The target is a hemerythrin family protein from Candidatus Scalindua sp., with the sequence: MIDRKDIHRTYASLINEAQENIISTVDKAIEEMQRQKSSNELERVLSNITKDTNRHFTSEEAYLKDFKYPEYHYHKEEHQDFSTKALAYGKIIPNSDSQTANEILDYLKKWLVRHFQGTDNKSIKYFYNYSEVI

The starting design is a 94-residue minibinder: SEERRAAREVRGVRTLADLERVAADMSNPRALARAARREARAYARELRRKGGPPSPEERRRANLLEQLAHVAFFDANFGPPGKRLMLAVVRRSD

This is the structural model for those sequences.
Amino acid sequence: MIDRKDIHRTYASLINEAQENIISTVDKAIEEMQRQKSSNELERVLSNITKDTNRHFTSEEAYLKDFKYPEYHYHKEEHQDFSTKALAYGKIIPNSDSQTANEILDYLKKWLVRHFQGTDNKSIKYFYNYSEVI
Amino acid sequence: SEERRAAREVRGVRTLADLERVAADMSNPRALARAARREARAYARELRRKGGPPSPEERRRANLLEQLAHVAFFDANFGPPGKRLMLAVVRRSD
């Protein structure tokens, strides 16, 4: 019989890898901004970051829903908040100077780090400690 | 439909080797995940209607259906790395 803790460990491993890849992508975008790039490149970079985070969020939400995580709706609302912010900033970045674009990317990175270390980590701890009780 | 074809394959799973073959051969892991979950739930309902404790064979089949549902779910949502890691978990638990 499969141990549910092994299922949750597999999930946590995949989530951690995705989180690391997203942060690496954002860091590369910030480095490219500091080397000065065309306006088309900046828009494409943010589009790629948004696509990567949405794919991660969708996979995470499917798992949280499937395992009936009690804070599923709150967690999904944070994902929607990021997506709304990323869309709004996507309209601003093409017409921004490099200083403003860097500040936006830094803000999005800080938001993602806080979400990964806080909200995502809370769900992983729940599955390790409480999943079979509920 | 792809889900009905997946359901037929899932219903034939009786061994770990069957599970691995079905997981490897299905081109639509989301359809497989839905079919495997439906079949696992249907079998669990059948066992509850029967009453009493399940036989070792019934327990084995219920476990295989649940295991396949997890493998397909990870494949559908996390791709080949998810499938590979979940198959490793299934193999260790056998």

The site runs from the target's Met1 and Ile2, in a loop, onto a helical surface. There Ile7, Thr10, Tyr11, Leu14 and Tyr63 form a largely nonpolar patch, accompanied by polar residues such as Asp6, Ser13, Glu17, Ser59 and Asp66. The binder meets it mainly through helix 4, which carries His70, Phe73, Phe74, Asn77 and Phe78, and helix 5, which carries Leu85, Met86 and Val89. All structures and binding effects described here are computed, not measured.

Trial 1 makes M26P, and predicted binding is essentially unchanged. Binder position 26 lies in a loop, where neither methionine nor proline keeps any lasting contact with the target. The starting sequence remains the working design, the best so far and the basis for the next mutation.

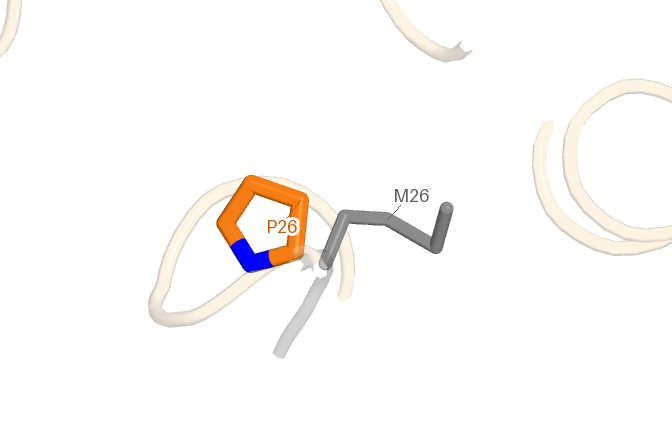
M26P is shown with the old side chain in gray and the new one in orange; target residues, blue in the close-ups, are too distant to appear here. Only one of the repeated predictions is pictured each time, with dashes for its possible hydrogen bonds; the discussion ignores those that don't recur across predictions.

In trial 2, N77L/F78L is predicted to bind far more weakly. In the working design, the backbone of binder Asn77 hydrogen-bonds to target Ser59, while Phe78 rests against the target's Tyr11, Leu14 and Ser59. The variant cannot be placed reliably on the target. Leucine may cover this surface less well than an aromatic ring, but either mutation could be responsible, and both are dropped.

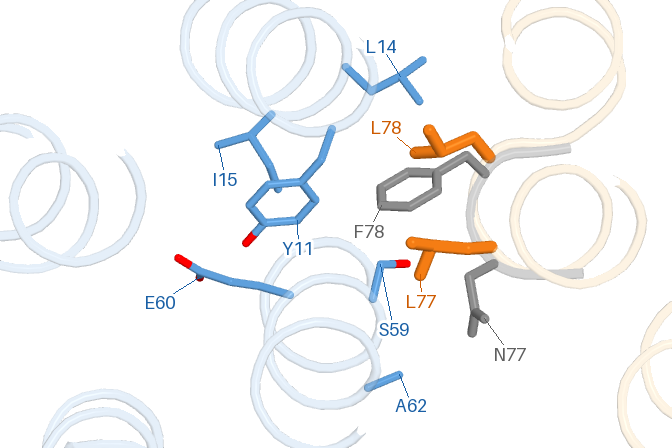
N77L/F78L is laid onto the earlier design's pose, beside target Tyr11, Leu14, Ile15, Ser59, Glu60 and Ala62.

Trial 3, H70F/G82N/L85F, also gives a design predicted to bind much more weakly. Beforehand, binder His70 lies against target Ile7, Gly82 grazes Leu14, and Leu85 covers Thr10 and Leu14. All three replacements add bulk, so crowding is a plausible cause, although there is no dependable model of the new complex to confirm it.

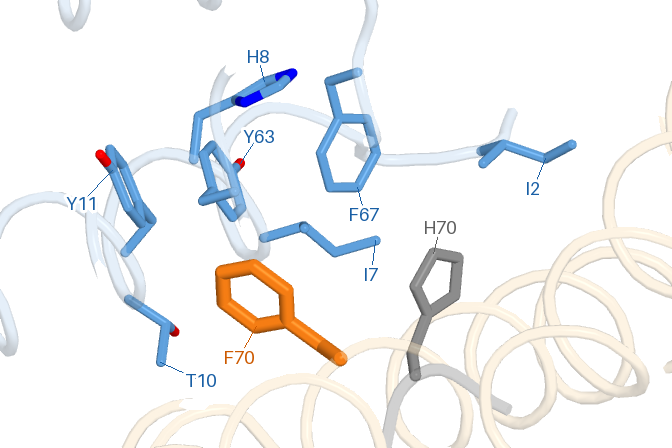
H70F appears among target residues including Ile2, Ile7, Thr10, Tyr11 and Tyr63.

With F74L/L85I in trial 4, the binder is predicted to bind more weakly. Its Phe74 normally sits in the middle of the nonpolar patch, touching target Ile7, Thr10, Tyr11, Leu14 and Tyr63. Both mutations preserve hydrophobic character, yet the binding arrangement becomes uncertain. This suggests that shape matters as well as greasiness at one or both positions.

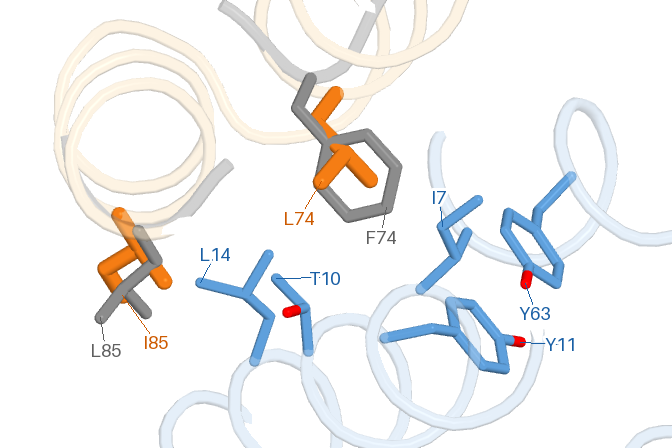
F74L/L85I is shown with target Ile7, Thr10, Tyr11, Leu14 and Tyr63.

Trial 5 combines F74M/V89L/S93N, and the result is predicted to bind far more weakly. Besides replacing the central ring, it alters two helix 5 residues: Val89, which contacts target Ile2 and Asp6, and Ser93, which only brushes Met1 and Ile2. Again no trustworthy placement emerges. Flexible methionine may be a poor substitute for a flat ring, though its effect is not isolated. The working design is still the starting sequence.

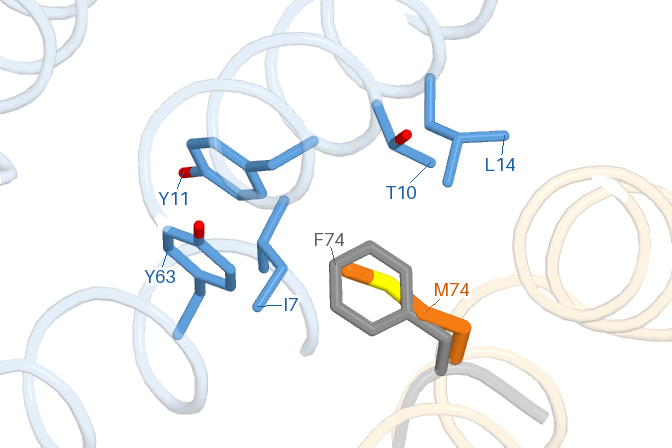
F74M faces target Ile7, Thr10, Tyr11, Leu14 and Tyr63.

Trial 6 introduces P53E/L85K, which is predicted to bind more tightly. Binder position 53 is in a loop and has no persistent partner before or after. At position 85, leucine touched target Thr10 and Leu14; lysine keeps the Leu14 contact and adds a salt bridge to Glu17. Lysine suits such a boundary because its hydrocarbon stem can lie on a nonpolar surface while its charged tip reaches an acid. That is the likelier source of the gain, but the mutations are tested only together, and both enter the working design.

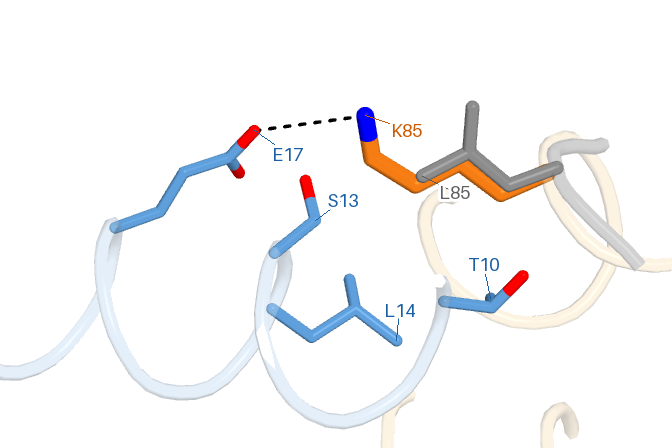
L85K is shown beside target Thr10, Ser13, Leu14 and Glu17.

The single mutation of trial 7, F73Y, yields a binder predicted to bind more tightly. Its Phe73 lay against target Ala62, Tyr63 and Asp66. Tyrosine contacts Tyr63, Asp66, Phe67 and Ile134, and hydrogen-bonds to Asp66, so the added hydroxyl appears to supply a polar partner while the ring goes on packing. Elsewhere, binder Arg37 loses its salt bridge to Asp66, Phe78 reaches target Tyr63, and Asn63 and Asn77 gain hydrogen bonds to the backbones of target Met1 and Ser59, respectively. Tyr73 is carried forward.

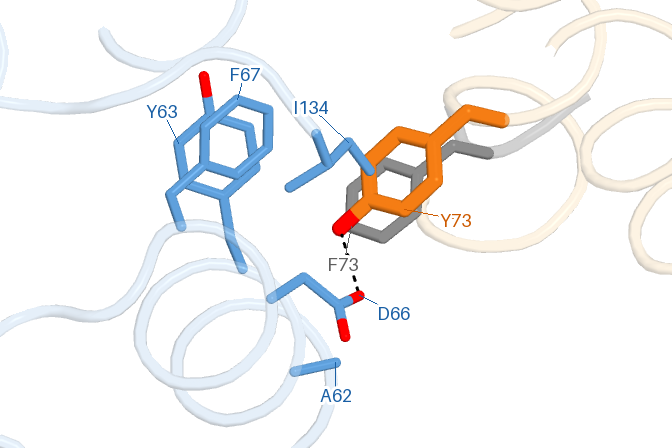
F73Y appears with target Ala62, Tyr63, Asp66, Phe67 and Ile134.

In trial 8, R37E/E66K/K85P is predicted to bind much more weakly. In the working design, binder Arg37 on helix 3 touches target Ile134, and Glu66 on helix 4 skims Met1 and Ile2. Lys85 by now hydrogen-bonds to target Ser13 as well as engaging Leu14 and Glu17. Proline cannot make those polar interactions and tends to distort helices. The two charge reversals may also contribute, and the variant's position is too uncertain to read new contacts from. It is discarded.

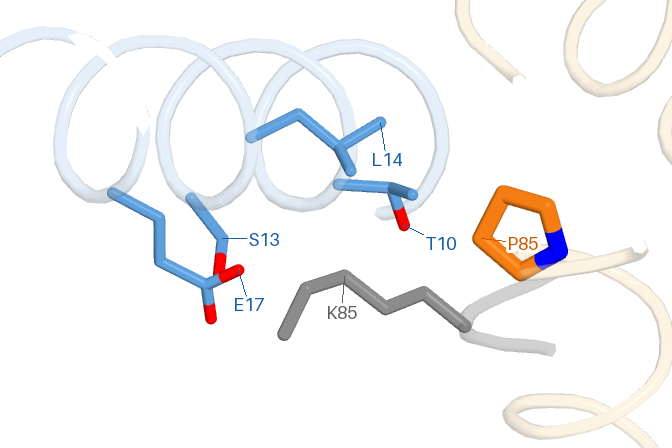
K85P is superimposed on the earlier design's pose, near target Thr10, Ser13, Leu14 and Glu17.

Trial 9 tests R30E/N77D, and this design too is predicted to bind far more weakly. Binder position 30, on helix 3, has no stable target contact in either form. Asp77 retains the hydrogen bond from its own backbone to target Ser59 and touches Ala62 and Tyr63, but it loses the bond to the Ser59 backbone and brings a negative charge close to Asp66. Among other shifts, binder Tyr73 loses its hydrogen bond to Asp66 and its contact with Tyr63, and Lys85 loses its bond to Ser13. Repulsion from the target's acid is a reasonable inference, though R30E may share the blame. Neither mutation is kept.

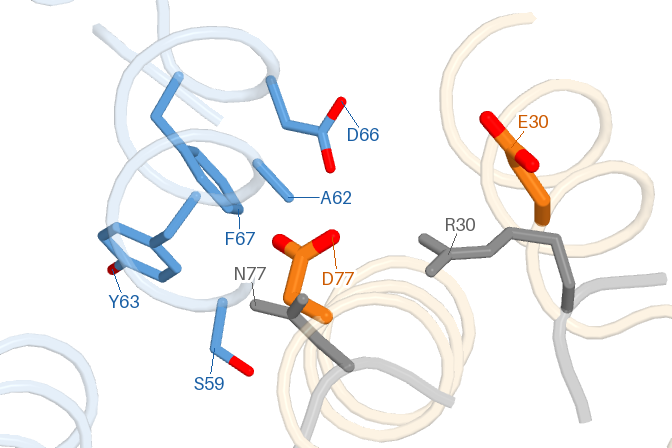
R30E/N77D is shown with target Ser59, Ala62, Tyr63, Asp66 and Phe67.

R30K, in trial 10, leaves predicted binding about the same. Lysine preserves the positive charge and, like arginine, makes no sustained contact with the target. Binder Lys85 picks up a contact with target Thr10 without evident benefit, and the working design keeps Arg30.

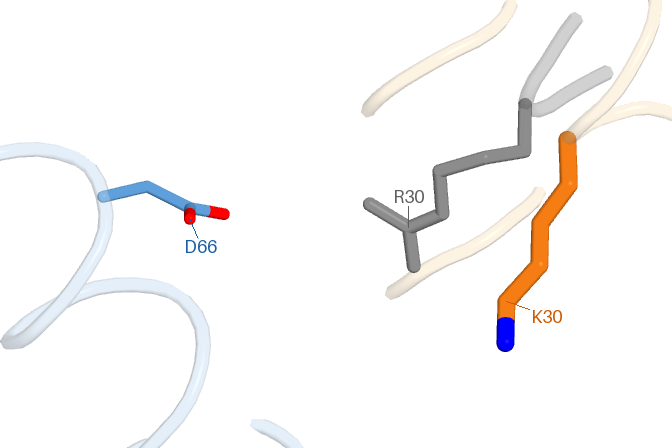
R30K is drawn with target Asp66.

Trial 11 brings A23L/A33L/Q67E, a combination predicted to bind more tightly. Binder positions 23 and 33, on helices 2 and 3, have no regular contact with the target, and Glu67 on helix 4 leans on target Ile2 as glutamine did. Binder Val89 regains a contact with Ile2, while Asn63 and Asn77 lose their hydrogen bonds to the target backbone. These contacts do not explain the improvement. The leucines might stabilize the binder's own fold, but that is conjecture. All three mutations join the working design.

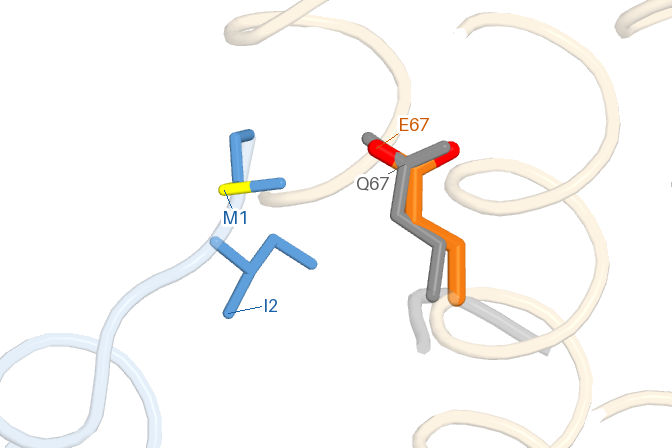
Q67E appears beside target Met1 and Ile2.

Trial 12, N63L, makes no appreciable difference to predicted binding. Asparagine and leucine at this helix 4 position both rest on target Met1. A more hydrophobic side chain seems to earn little at the very end of the target chain, and Asn63 stays.

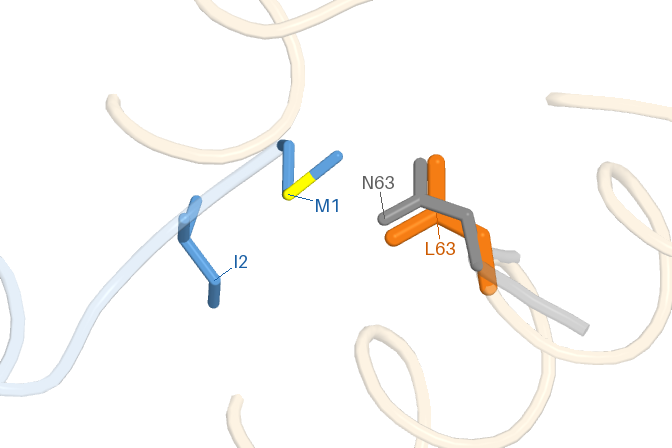
N63L is shown near target Met1 and Ile2.

With K85R in trial 13, predicted binding is again about level. Arginine reproduces the interactions of lysine, lying on target Ser13 and Leu14, hydrogen-bonding to Ser13 and pairing with Glu17, although binder Phe78 loses touch with target Tyr63. Either long, positive side chain appears to serve here. The working design retains lysine.

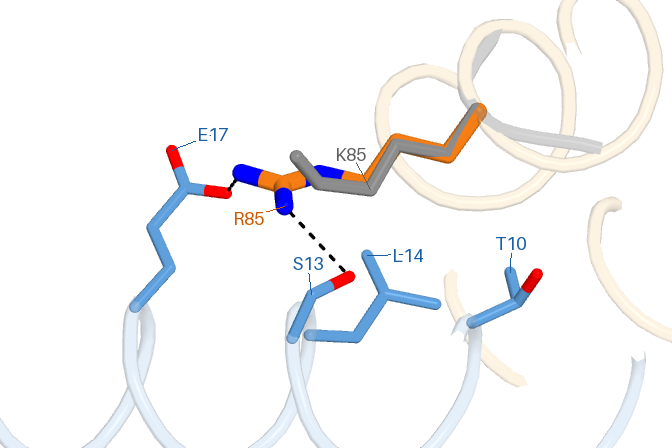
K85R is drawn with target Thr10, Ser13, Leu14 and Glu17.

Trial 14 makes E67K/P80A, and the variant is predicted to bind more tightly. Binder Lys67 contacts target Ile2 just as glutamate did, and position 80 in helix 5 has no consistent target partner as proline or alanine. Binder Glu66 settles against target Met1, while Val89 gives up Ile2. The contacts offer no clear explanation. Alanine may suit the helix better than proline, or lysine may complement the site's acidic character, but both charges at position 67 have now appeared in improved designs, each time with other mutations. Both changes are kept.

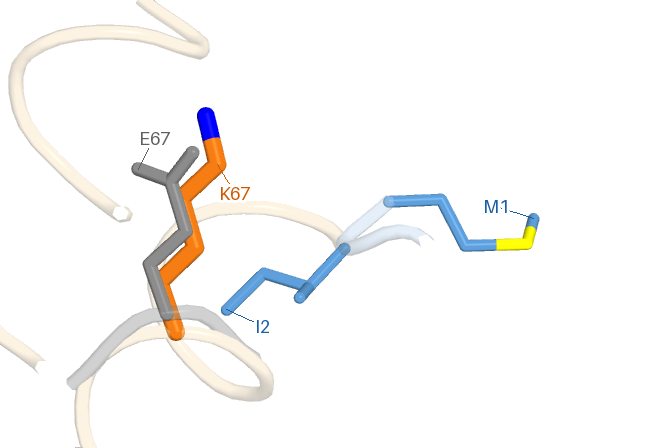
E67K is shown next to target Met1 and Ile2.

Trial 15 tries F74H/K85T, giving a binder predicted to bind far more weakly. Where binder Phe74 sat firmly on target Ile7, Thr10, Tyr11, Leu14 and Tyr63, the smaller, more polar histidine loses Tyr11 and only grazes the rest. Binder Thr85 touches target Thr10 but makes none of lysine's interactions with Ser13, Leu14 and Glu17. Binder Asn77 gains packing and a further hydrogen bond with target Ser59, evidently too little to compensate. The losses at either mutated position could account for the decline, and neither mutation is kept.

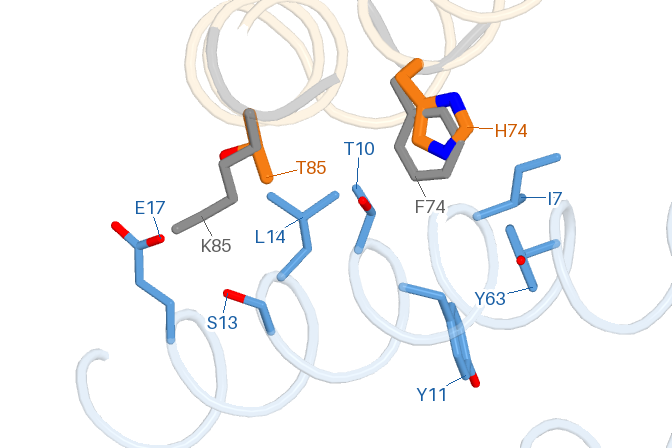
F74H/K85T is shown with target Ile7, Thr10, Tyr11, Ser13, Leu14, Glu17 and Tyr63.

In trial 16, N63R is predicted to bind more weakly. Binder Asn63 now makes only glancing contact with target Met1, whereas arginine packs against it, so more contact does not guarantee a better design. Since leucine was tolerated earlier, the length or charge of arginine may be the difficulty, though the contacts do not establish this. The mutation is dropped.

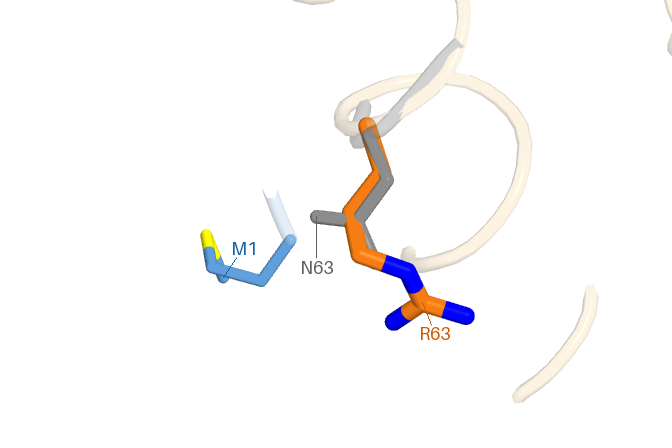
N63R appears beside target Met1.

The best design overall is the one from trial 14. It carries A23L/A33L/P53E/Q67K/F73Y/P80A/L85K relative to the starting design and is predicted to bind far more tightly, with a confidently modelled interface. Its sequence is: SEERRAAREVRGVRTLADLERVLADMSNPRALLRAARREARAYARELRRKGGEPSPEERRRANLLEKLAHVAYFDANFGAPGKRKMLAVVRRSD

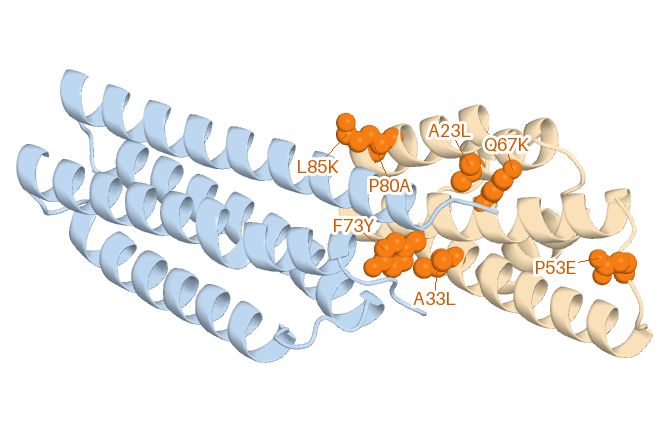
The final complex is shown with the target in pale blue, the binder in pale orange, and the side chains that differ from the start as orange spheres.

Against this target, the predictions favor an aromatic core bordered by well-matched polar groups. Binder Phe74 and Phe78 cover the target's nonpolar patch around Tyr11, Leu14 and Tyr63, supported by binder His70 and Met86 at target Ile7 and by binder Val89 at target Asp6. On one side, position 73 does better with tyrosine, which both packs and hydrogen-bonds to target Asp66; this is the only gain traced to a single mutation. On the other, position 85 suits a long, positive side chain, lysine or arginine, that lies across target Leu14 and reaches Ser13 and Glu17. Binder positions 66 and 67 meet the target's first two residues, where the preferences are less clear.

The predictions disfavor replacing either core phenylalanine, exchanging binder Asn77 for leucine or for an acid close to target Asp66, and putting proline or threonine at position 85. Each of these warnings comes from combined mutations, so the individual costs remain inferences. Arginine at binder position 63 is disfavored on its own.